Substitutions in a nanobody designed against a DUF7674 protein

The target is a DUF7674 domain-containing protein from Leucobacter viscericola.

Target sequence: MRLPDDNDFIAPEDDAFIPPEDNEFCIALVKAVPALAPLMKKHLEMEEGELLSYMFLSEVARWAEENALTNTEDVRLVIDALNEGLETGEGDVPNLIAVGFGESPGLKGAVIPLLTGELREWYDYDSGITSTPPRLRSQ

Starting nanobody, numbered sequentially like the target: EVQLQASGGGLVQAGGSLRLSCAASRSNFRPVYMGWYRQAPGKQRELVASIFGRRITNYPDSVKGRFAISRDNAENTVYLQMNSLKPEDTAVYYCNTAVGYDRDFWGQGTQVTVSS

Modelled complex:
């Protein structure tokens, strides 16, 4: 008797594409800004314990928009930490910030005036106000 | 796995100063976040200073203006300068970092005792 064998095998996703410096940055951000802890907890619950760093920073962008008027100092601290990561982050971290946070559709209202430094330059480029992207820090 | 070692504790009179050091077991380890915490007998562990990146620092009101966190990126070492020490600063002091989302490793603490 022959068992039918239609390719039910689902290959696991390749976790080798999650740079460890990205996870470290996101965890460090939440430690530095405890107001983000509920967001991280929800992220991990929805993603079965896995930190998807680009998705998480997009969630942070939405959080920042929602909190820009009511929790302004926490949002400013997040913006400062993201700019520190753009300036001094190792490996993938500057790209994580520019893409995960900076390109998020959540940046659309109250948070925009709070954007400073290189993060604001990325916003201006992504929204078409400027035509030359900021350079990523590597080397 | 990276281990952190806190050192520099000791006995000091009120009004005195101490400088604590936190060193990683690997010389090329440069964590994004470093935090100093303390725990007195019968109390919960509390944050007393943190640094994110090179310059973003945070302190609770109980130590603000008396404690200063800094780092020497070339040596991968974080320092806690404690000035104007009070007996209520007596505690075991720990340093901690954020590596990996599923792990939070505490190094050995260093005892600080402030006598009146």
């Amino acid at each position: 008797m022959r068992l039918p064998d239609d390719n039910d095998f689902i290959a696991p996703e390749d976790d080798a594409f999650i740079p460890p410096e990205d996870n470290e940055f996101c965890i460090a951000l939440v430690k530095a800004v405890p107001a983000l802890a509920p967001l991280m907890k929800k992220h991990l619950e929805m993603e079965e314990g896995e930190l998807l760093s680009y998705m998480f920073l997009s969630e942070v962008a939405r959080w920042a928009e929602e909190n820009a008027l009511t929790n302004t100092e926490d949002v400013r601290l997040v913006i400062d930490a993201l700019n520190e990561g753009l300036e001094t982050g190792e490996g993938d971290v500057p790209n994580l910030i520019a893409v995960g946070f900076g390109e998020s559709p959540g940046l659309k209202g109250a948070v925009i005036p709070l954007l400073t430094g290189e993060l604001r330059e990325w916003y201006d480029y992504d929204s078409g106000i400027t035509s030359t992207p900021p350079r990523l820090r590597s080397q | 796995e990276v281990q952190l070692q806190a050192s520099g504790g000791g006995l000091v009179q009120a009004g005195g100063s101490l400088r604590l050091s936190c060193a990683a077991s690997r010389s090329n380890f440069r964590p994004v976040y470093m935090g100093w915490y303390r725990q007195a007998p019968g109390k919960q562990r509390e944050l007393v200073a943190s640094i994110f990146g090179r310059r973003i620092t945070n302190y609770p009101d109980s130590v603000k203006g008396r404690f200063a966190i800094s780092r020497d990126n070339a040596e991968n070492t974080v320092y806690l300068q404690m000035n104007s020490l009070k007996p209520e600063d007596t505690a075991v002091y720990y340093c901690n970092t954020a590596v990996g989302y599923d792990r939070d490793f505490w190094g050995q603490g260093t005892q600080v005792t402030v006598s009146s």

Every structure, and every gain, loss or lack of change described here, is estimated by computation rather than measured.

(1) The CDR3 substitutions N96D and A98R together rank far worse than the parent. In the parent, N96 hydrogen-bonds to target K31 and A98 lies against target I27, A28 and K31. The mutant has no reliable binding mode. Arginine may be too long and charged for this helical surface, but its effect cannot be separated from that of N96D.

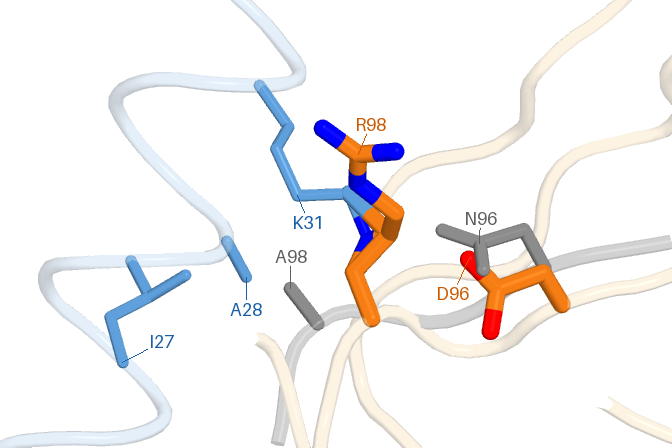
A98R and N96D beside target I27, A28 and K31, with old side chains in gray, new ones in orange and target residues in blue. In every panel, a dashed line is a polar contact in that particular model; the text goes by what most predictions agree on, which may be fewer bonds.

(2) F52K with R54L, both in CDR2, is predicted to be strongly deleterious. The parent's F52 covers target F25, A28, L29, A32, A81 and E84, while R54 forms salt bridges with target E84 and E87. Putting a charge on a largely nonpolar patch and removing one from an acidic patch could each explain why the mutant cannot be placed with confidence.

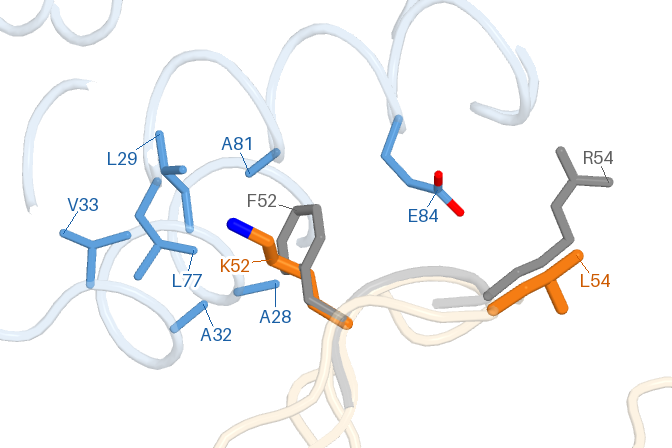
F52K and R54L, superimposed on the parent's pose, near target A28, L29, A32, A81 and E84.

(3) Combining I56S in CDR2 with N96Y ranks worse. Isoleucine rests on target D80, A81 and E84, whereas the shorter serine reaches only E84. Tyrosine merely grazes target K31, which asparagine hydrogen-bonded. The nanobody's R54 also loses its salt bridges, so the cost may be spread across the interface.

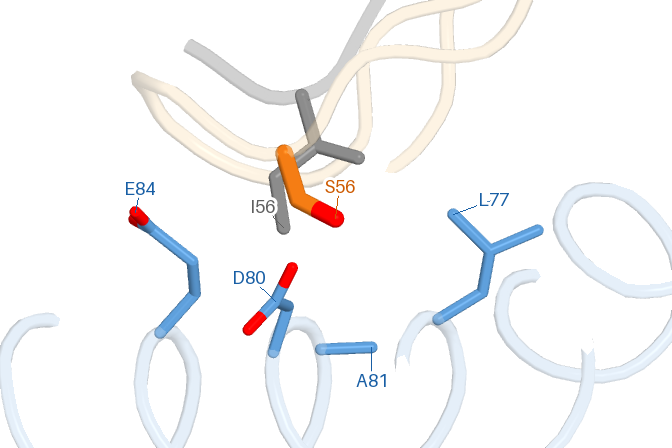
I56S with target L77, D80, A81 and E84.

(4) G53K in CDR2 with A98F ranks far below the parent, and no dependable pose emerges. The parent's G53 only brushes target E84, and A98 sits against the helix bearing target A28. Either larger side chain might crowd the interface.

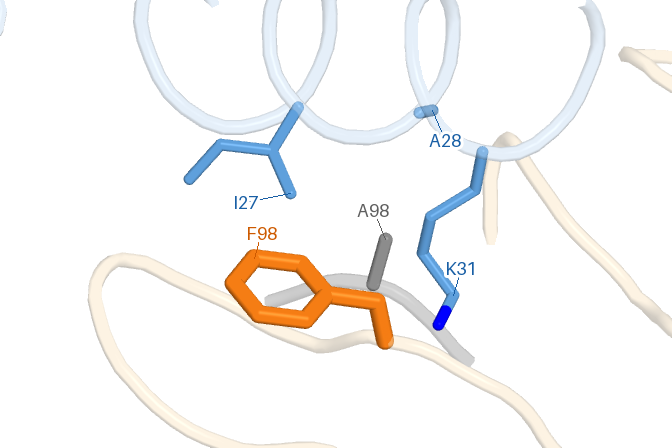
A98F with target I27, A28 and K31.

(5) The triple mutant G53A, R55E and D104S is predicted to be highly deleterious. In the parent, R55 of CDR2 pairs with target E84 and E87, and D104 of CDR3 with target K31. The mutant removes these charge pairs and points an acid toward acids, a plausible reason that its placement is uncertain.

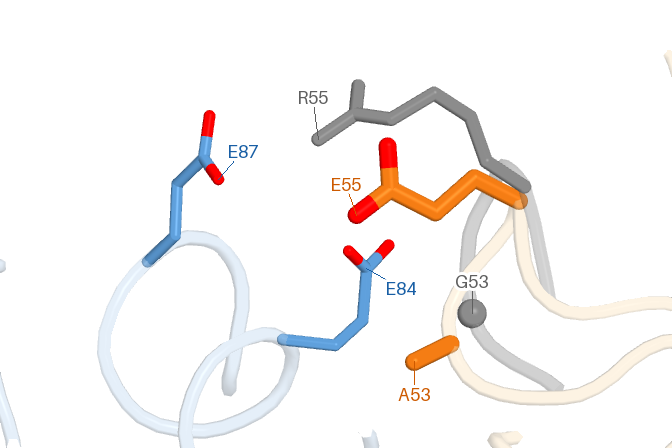
R55E and G53A, overlaid on the parent's pose, near target E84 and E87.

(6) Y33F in CDR1 with R54Y is predicted to be neutral, and the parent is retained. Phenylalanine covers target A28, K31 and A32 just as tyrosine did, suggesting that the hydroxyl is dispensable. Y54 gives up arginine's salt bridges but keeps the backbone hydrogen bond to target E84 and the packing on T88, so a positive charge appears not to be essential here.

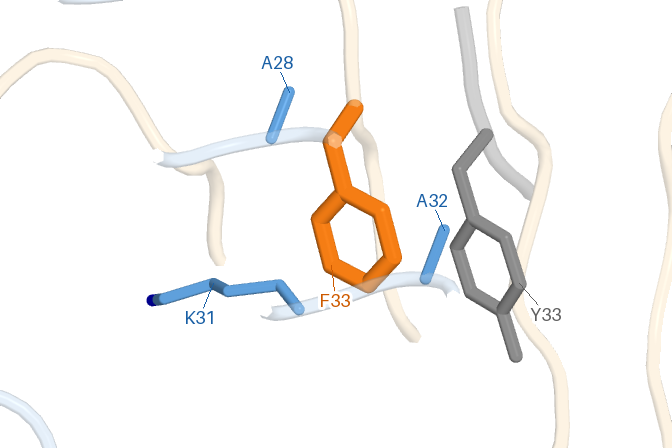
Y33F with target A28, K31 and A32.

(7) Y33R paired with R55Y ranks far worse and yields no trustworthy complex. Arginine replaces a ring lying on target A28, K31 and A32, and may be repelled by that lysine. The tyrosine meanwhile removes R55's charge pairing with target E84 and E87.

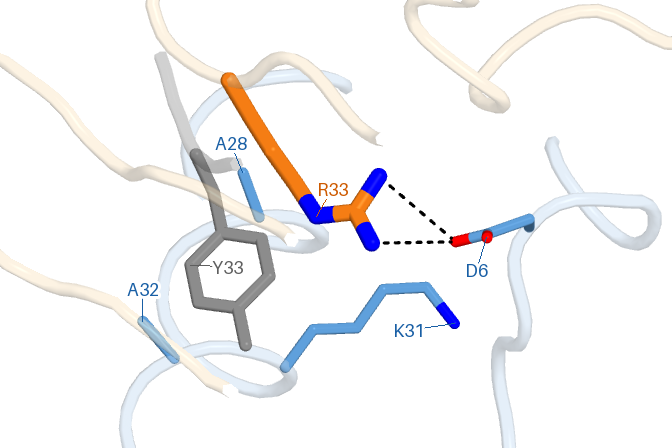
Y33R with target D6, A28, K31 and A32.

(8) R54K, N96R and the CDR3 substitution Y101F are together predicted to be very deleterious. The parent's Y101 rests on target I27, but the mutant's contacts cannot be assigned reliably. R54K and Y101F are conservative, which casts suspicion on N96R: it puts a positive charge where asparagine hydrogen-bonded to target K31.

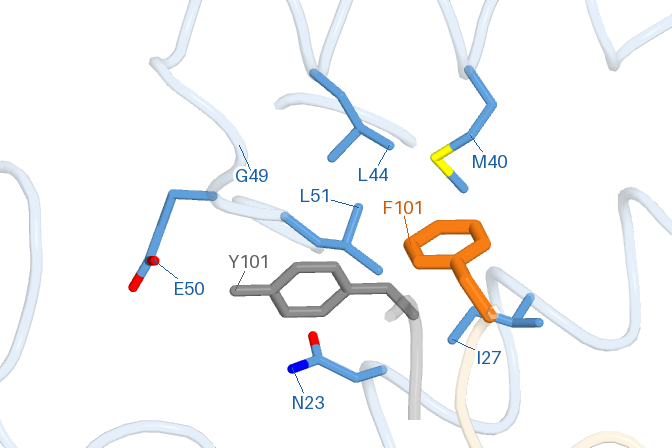
Y101F with surrounding target residues, including N23, I27, M40 and L44.

(9) F52V with G53R also ranks much worse, without a well-defined pose. Valine is hydrophobic but probably too short to span the patch from target A28 to A81 as phenylalanine does. Arginine also adds bulk where glycine had no side chain.

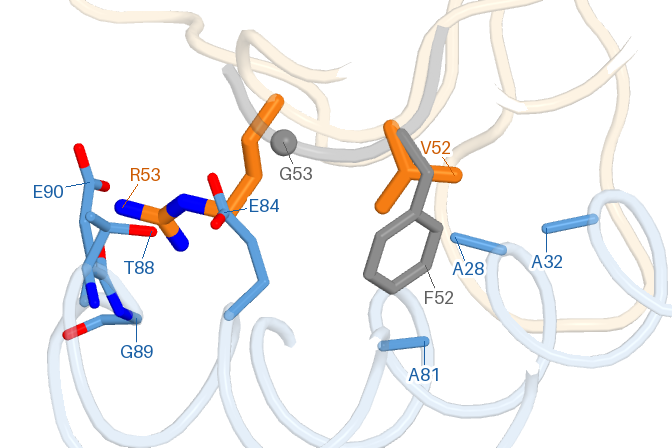
F52V and G53R, placed on the parent's pose, near target A28, A32, A81, E84 and T88.

(10) V32D in CDR1, combined with F52W and R55N, is predicted to be severely deleterious. The parent's V32 lies on target E24 and A28 and makes a backbone hydrogen bond to E24. Aspartate could repel that glutamate, and tryptophan could overfill the F52 site, but with no credible pose neither explanation can be checked.

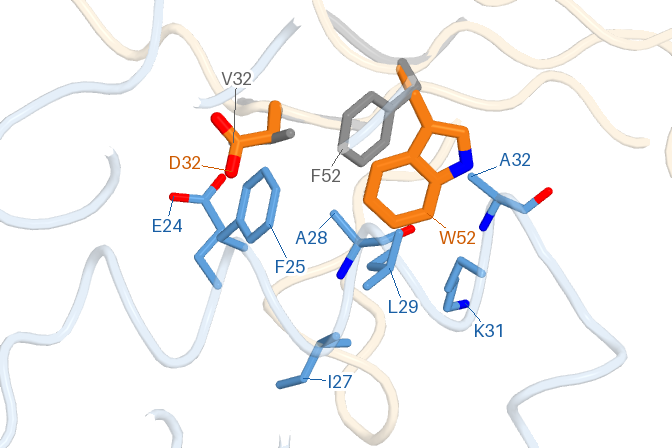
F52W and V32D, superimposed on the parent's pose, near target E24, F25, A28, L29 and A32.

(11) R55Y with G100K in CDR3 ranks better, and this mutant becomes the parent. Y55 loses arginine's salt bridges and only skims target E84, against which the nanobody's R54 now packs. K100, like the glycine before it, scarcely meets target I27. These contacts do not explain the gain, although tolerance of R55Y here points to Y33R as the likelier problem in mutant 7.

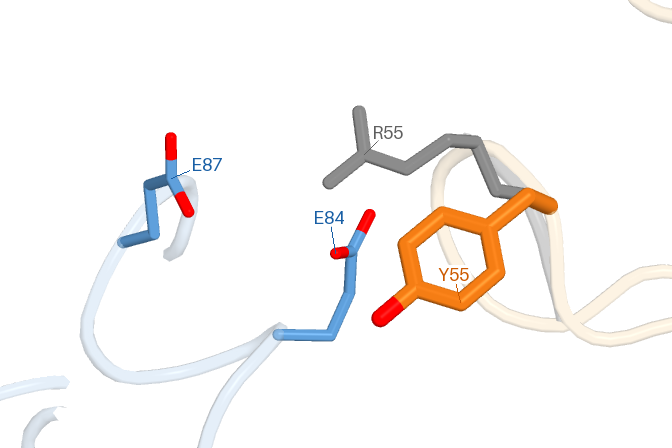
R55Y with target E84 and E87.

(12) Y33F with the CDR3 substitutions Y101E and D102G is predicted to be deleterious. In this parent, Y101 lies on target I27, M40 and L44; glutamate makes no lasting contact, nor does either residue at position 102. The nanobody shifts, and F33 adds target A32 to its contacts. The lost tyrosine packing may outweigh that addition.

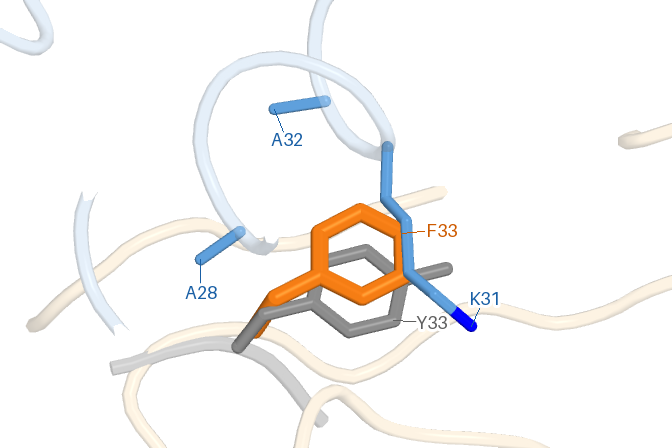
Y33F beside target A28, K31 and A32.

(13) Y33F, A98L and D102G together are predicted to be beneficial, and all are carried forward. Leucine extends alanine's contact with target I27 and A28 to E24 and K31, while F33 reaches target A32 and G102 lightly touches E24 and I27. As the pose shifts, framework Y37 gains a hydrogen bond to target K31, and N58 of CDR2 gains one to the backbone of target A32. The nanobody's Y101 leaves target I27, and V32 and T97 lose backbone hydrogen bonds. Fuller packing by leucine is a reasonable explanation, though not an isolated one, since mutant 12 also carried Y101E.

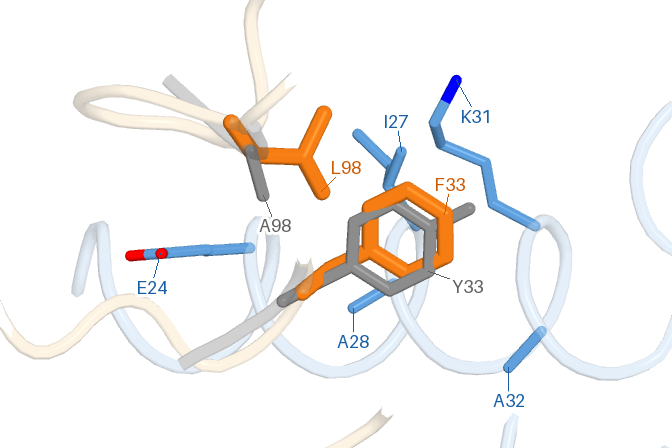
A98L and Y33F, with the previous nanobody overlaid on the new pose, near target E24, I27, A28, K31 and A32.

(14) F33W with Y101W ranks far worse than the new parent. W101 spreads from target P20 onto P12, I18, P19 and N23, but W33 loses target A32. The nanobody's F52, I56 and N58 also lose contact with target L29, E84 and L77, respectively. Added contact at the periphery apparently fails to compensate for a looser center.

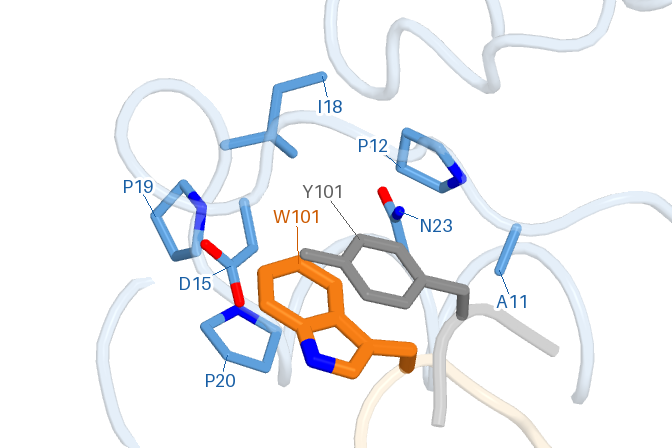
Y101W with target residues including P12, I18, P19, P20 and N23.

(15) I56P, N58Y and L98F are jointly predicted to be strongly deleterious, leaving the binding mode unresolved. Proline may distort CDR2, and tyrosine cannot be assumed to keep N58's hydrogen bond to target A32. As in mutant 4, phenylalanine at position 98 may fit poorly against target I27, A28 and K31, but neither mutant tests it alone.

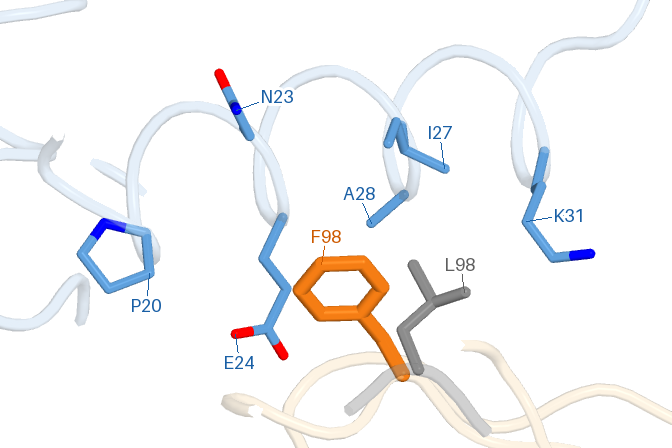
L98F, placed on the parent's pose, near target E24, I27, A28 and K31.

(16) Y101D with D104E ranks better and supplies the next parent. Aspartate trades tyrosine's packing on target P20 for glancing contact with P20, N23 and E24, while E104 preserves the salt bridge to target K31. The nanobody's K100 gains packing on target E21 and a salt bridge to E90, and V32 recovers its backbone hydrogen bond to target E24. The benefit may therefore be indirect, arising from how the loops settle.

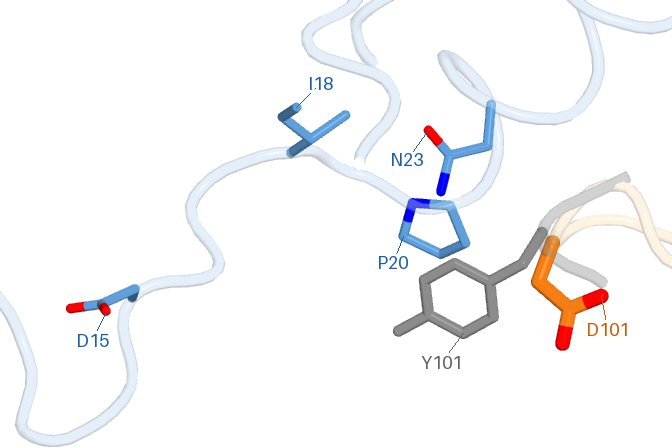
Y101D with target D15, I18, P20 and N23.

(17) V99N with K100A, both in CDR3, is predicted to be deleterious. Position 99 only grazes target E24 with either residue. K100, however, lay on target P20 and E21 and paired with E24 and E90, whereas alanine makes only faint contact. Losing a long cation among these acids is the likelier cause.

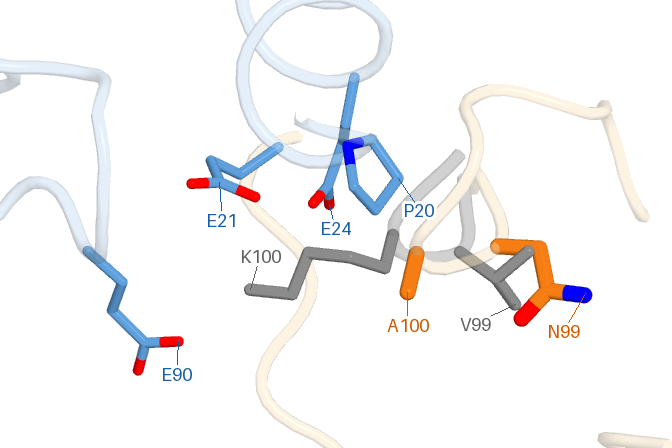
K100A and V99N with target P20, E21, E24 and E90.

(18) N58S with L98A ranks far worse. Serine retains contact with target L77 but loses the hydrogen bond to the backbone of target A32. Alanine hardly reaches the helix on which leucine packed. Both shorter side chains give up interactions, and their contributions cannot be separated.

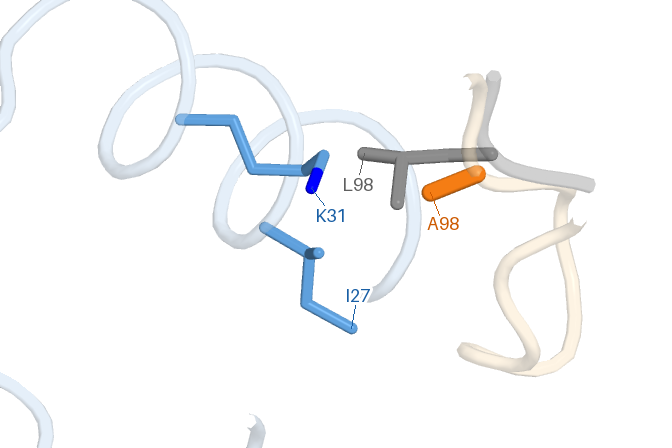
L98A, with the parent overlaid on the mutant's pose, near target I27 and K31.

The best design overall is mutant 16, carrying Y33F, R55Y, A98L, G100K, Y101D, D102G and D104E. It ranks far better than the starting nanobody, and its interface is predicted with confidence.

Final sequence: EVQLQASGGGLVQAGGSLRLSCAASRSNFRPVFMGWYRQAPGKQRELVASIFGRYITNYPDSVKGRFAISRDNAENTVYLQMNSLKPEDTAVYYCNTLVKDGREFWGQGTQVTVSS

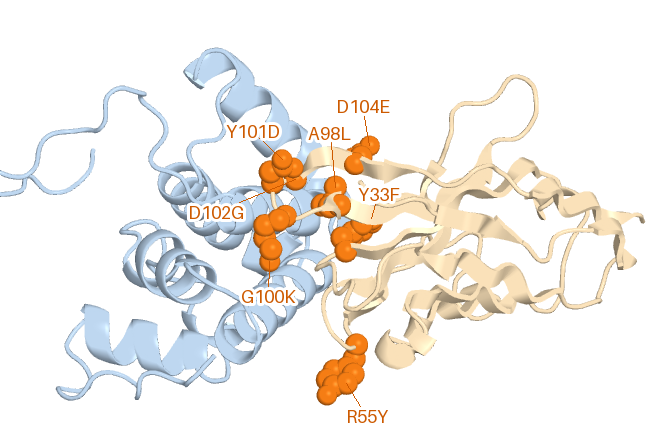
The final complex, with the target in pale blue, the nanobody in pale orange and side chains that differ from the start as orange spheres.

The predictions favor a hydrophobic center fitted to the target helices around A28, A32 and A81. On the nanobody, this means phenylalanine at 52, phenylalanine or tyrosine at 33, leucine at 98, and the branched V32 and I56. Polar partners surround it: Y37, N96 and an acid at 104 engage target K31, while N58 hydrogen-bonds to the backbone of target A32. At the acidic edges, the models favor K100 beside target E24 and E90 and retain R54 beside target E84 and E87, although tyrosine appears tolerable at 54 and position 55 needs no positive charge.

The predictions disfavor charges at nanobody positions 32, 33, 52 and 98, tryptophan at 33 or 52, phenylalanine at 98, replacement of G53 or N96, and shortening of residues 52, 56, 58, 98 or 100. Because every mutant combined substitutions, these position-specific preferences remain inferences.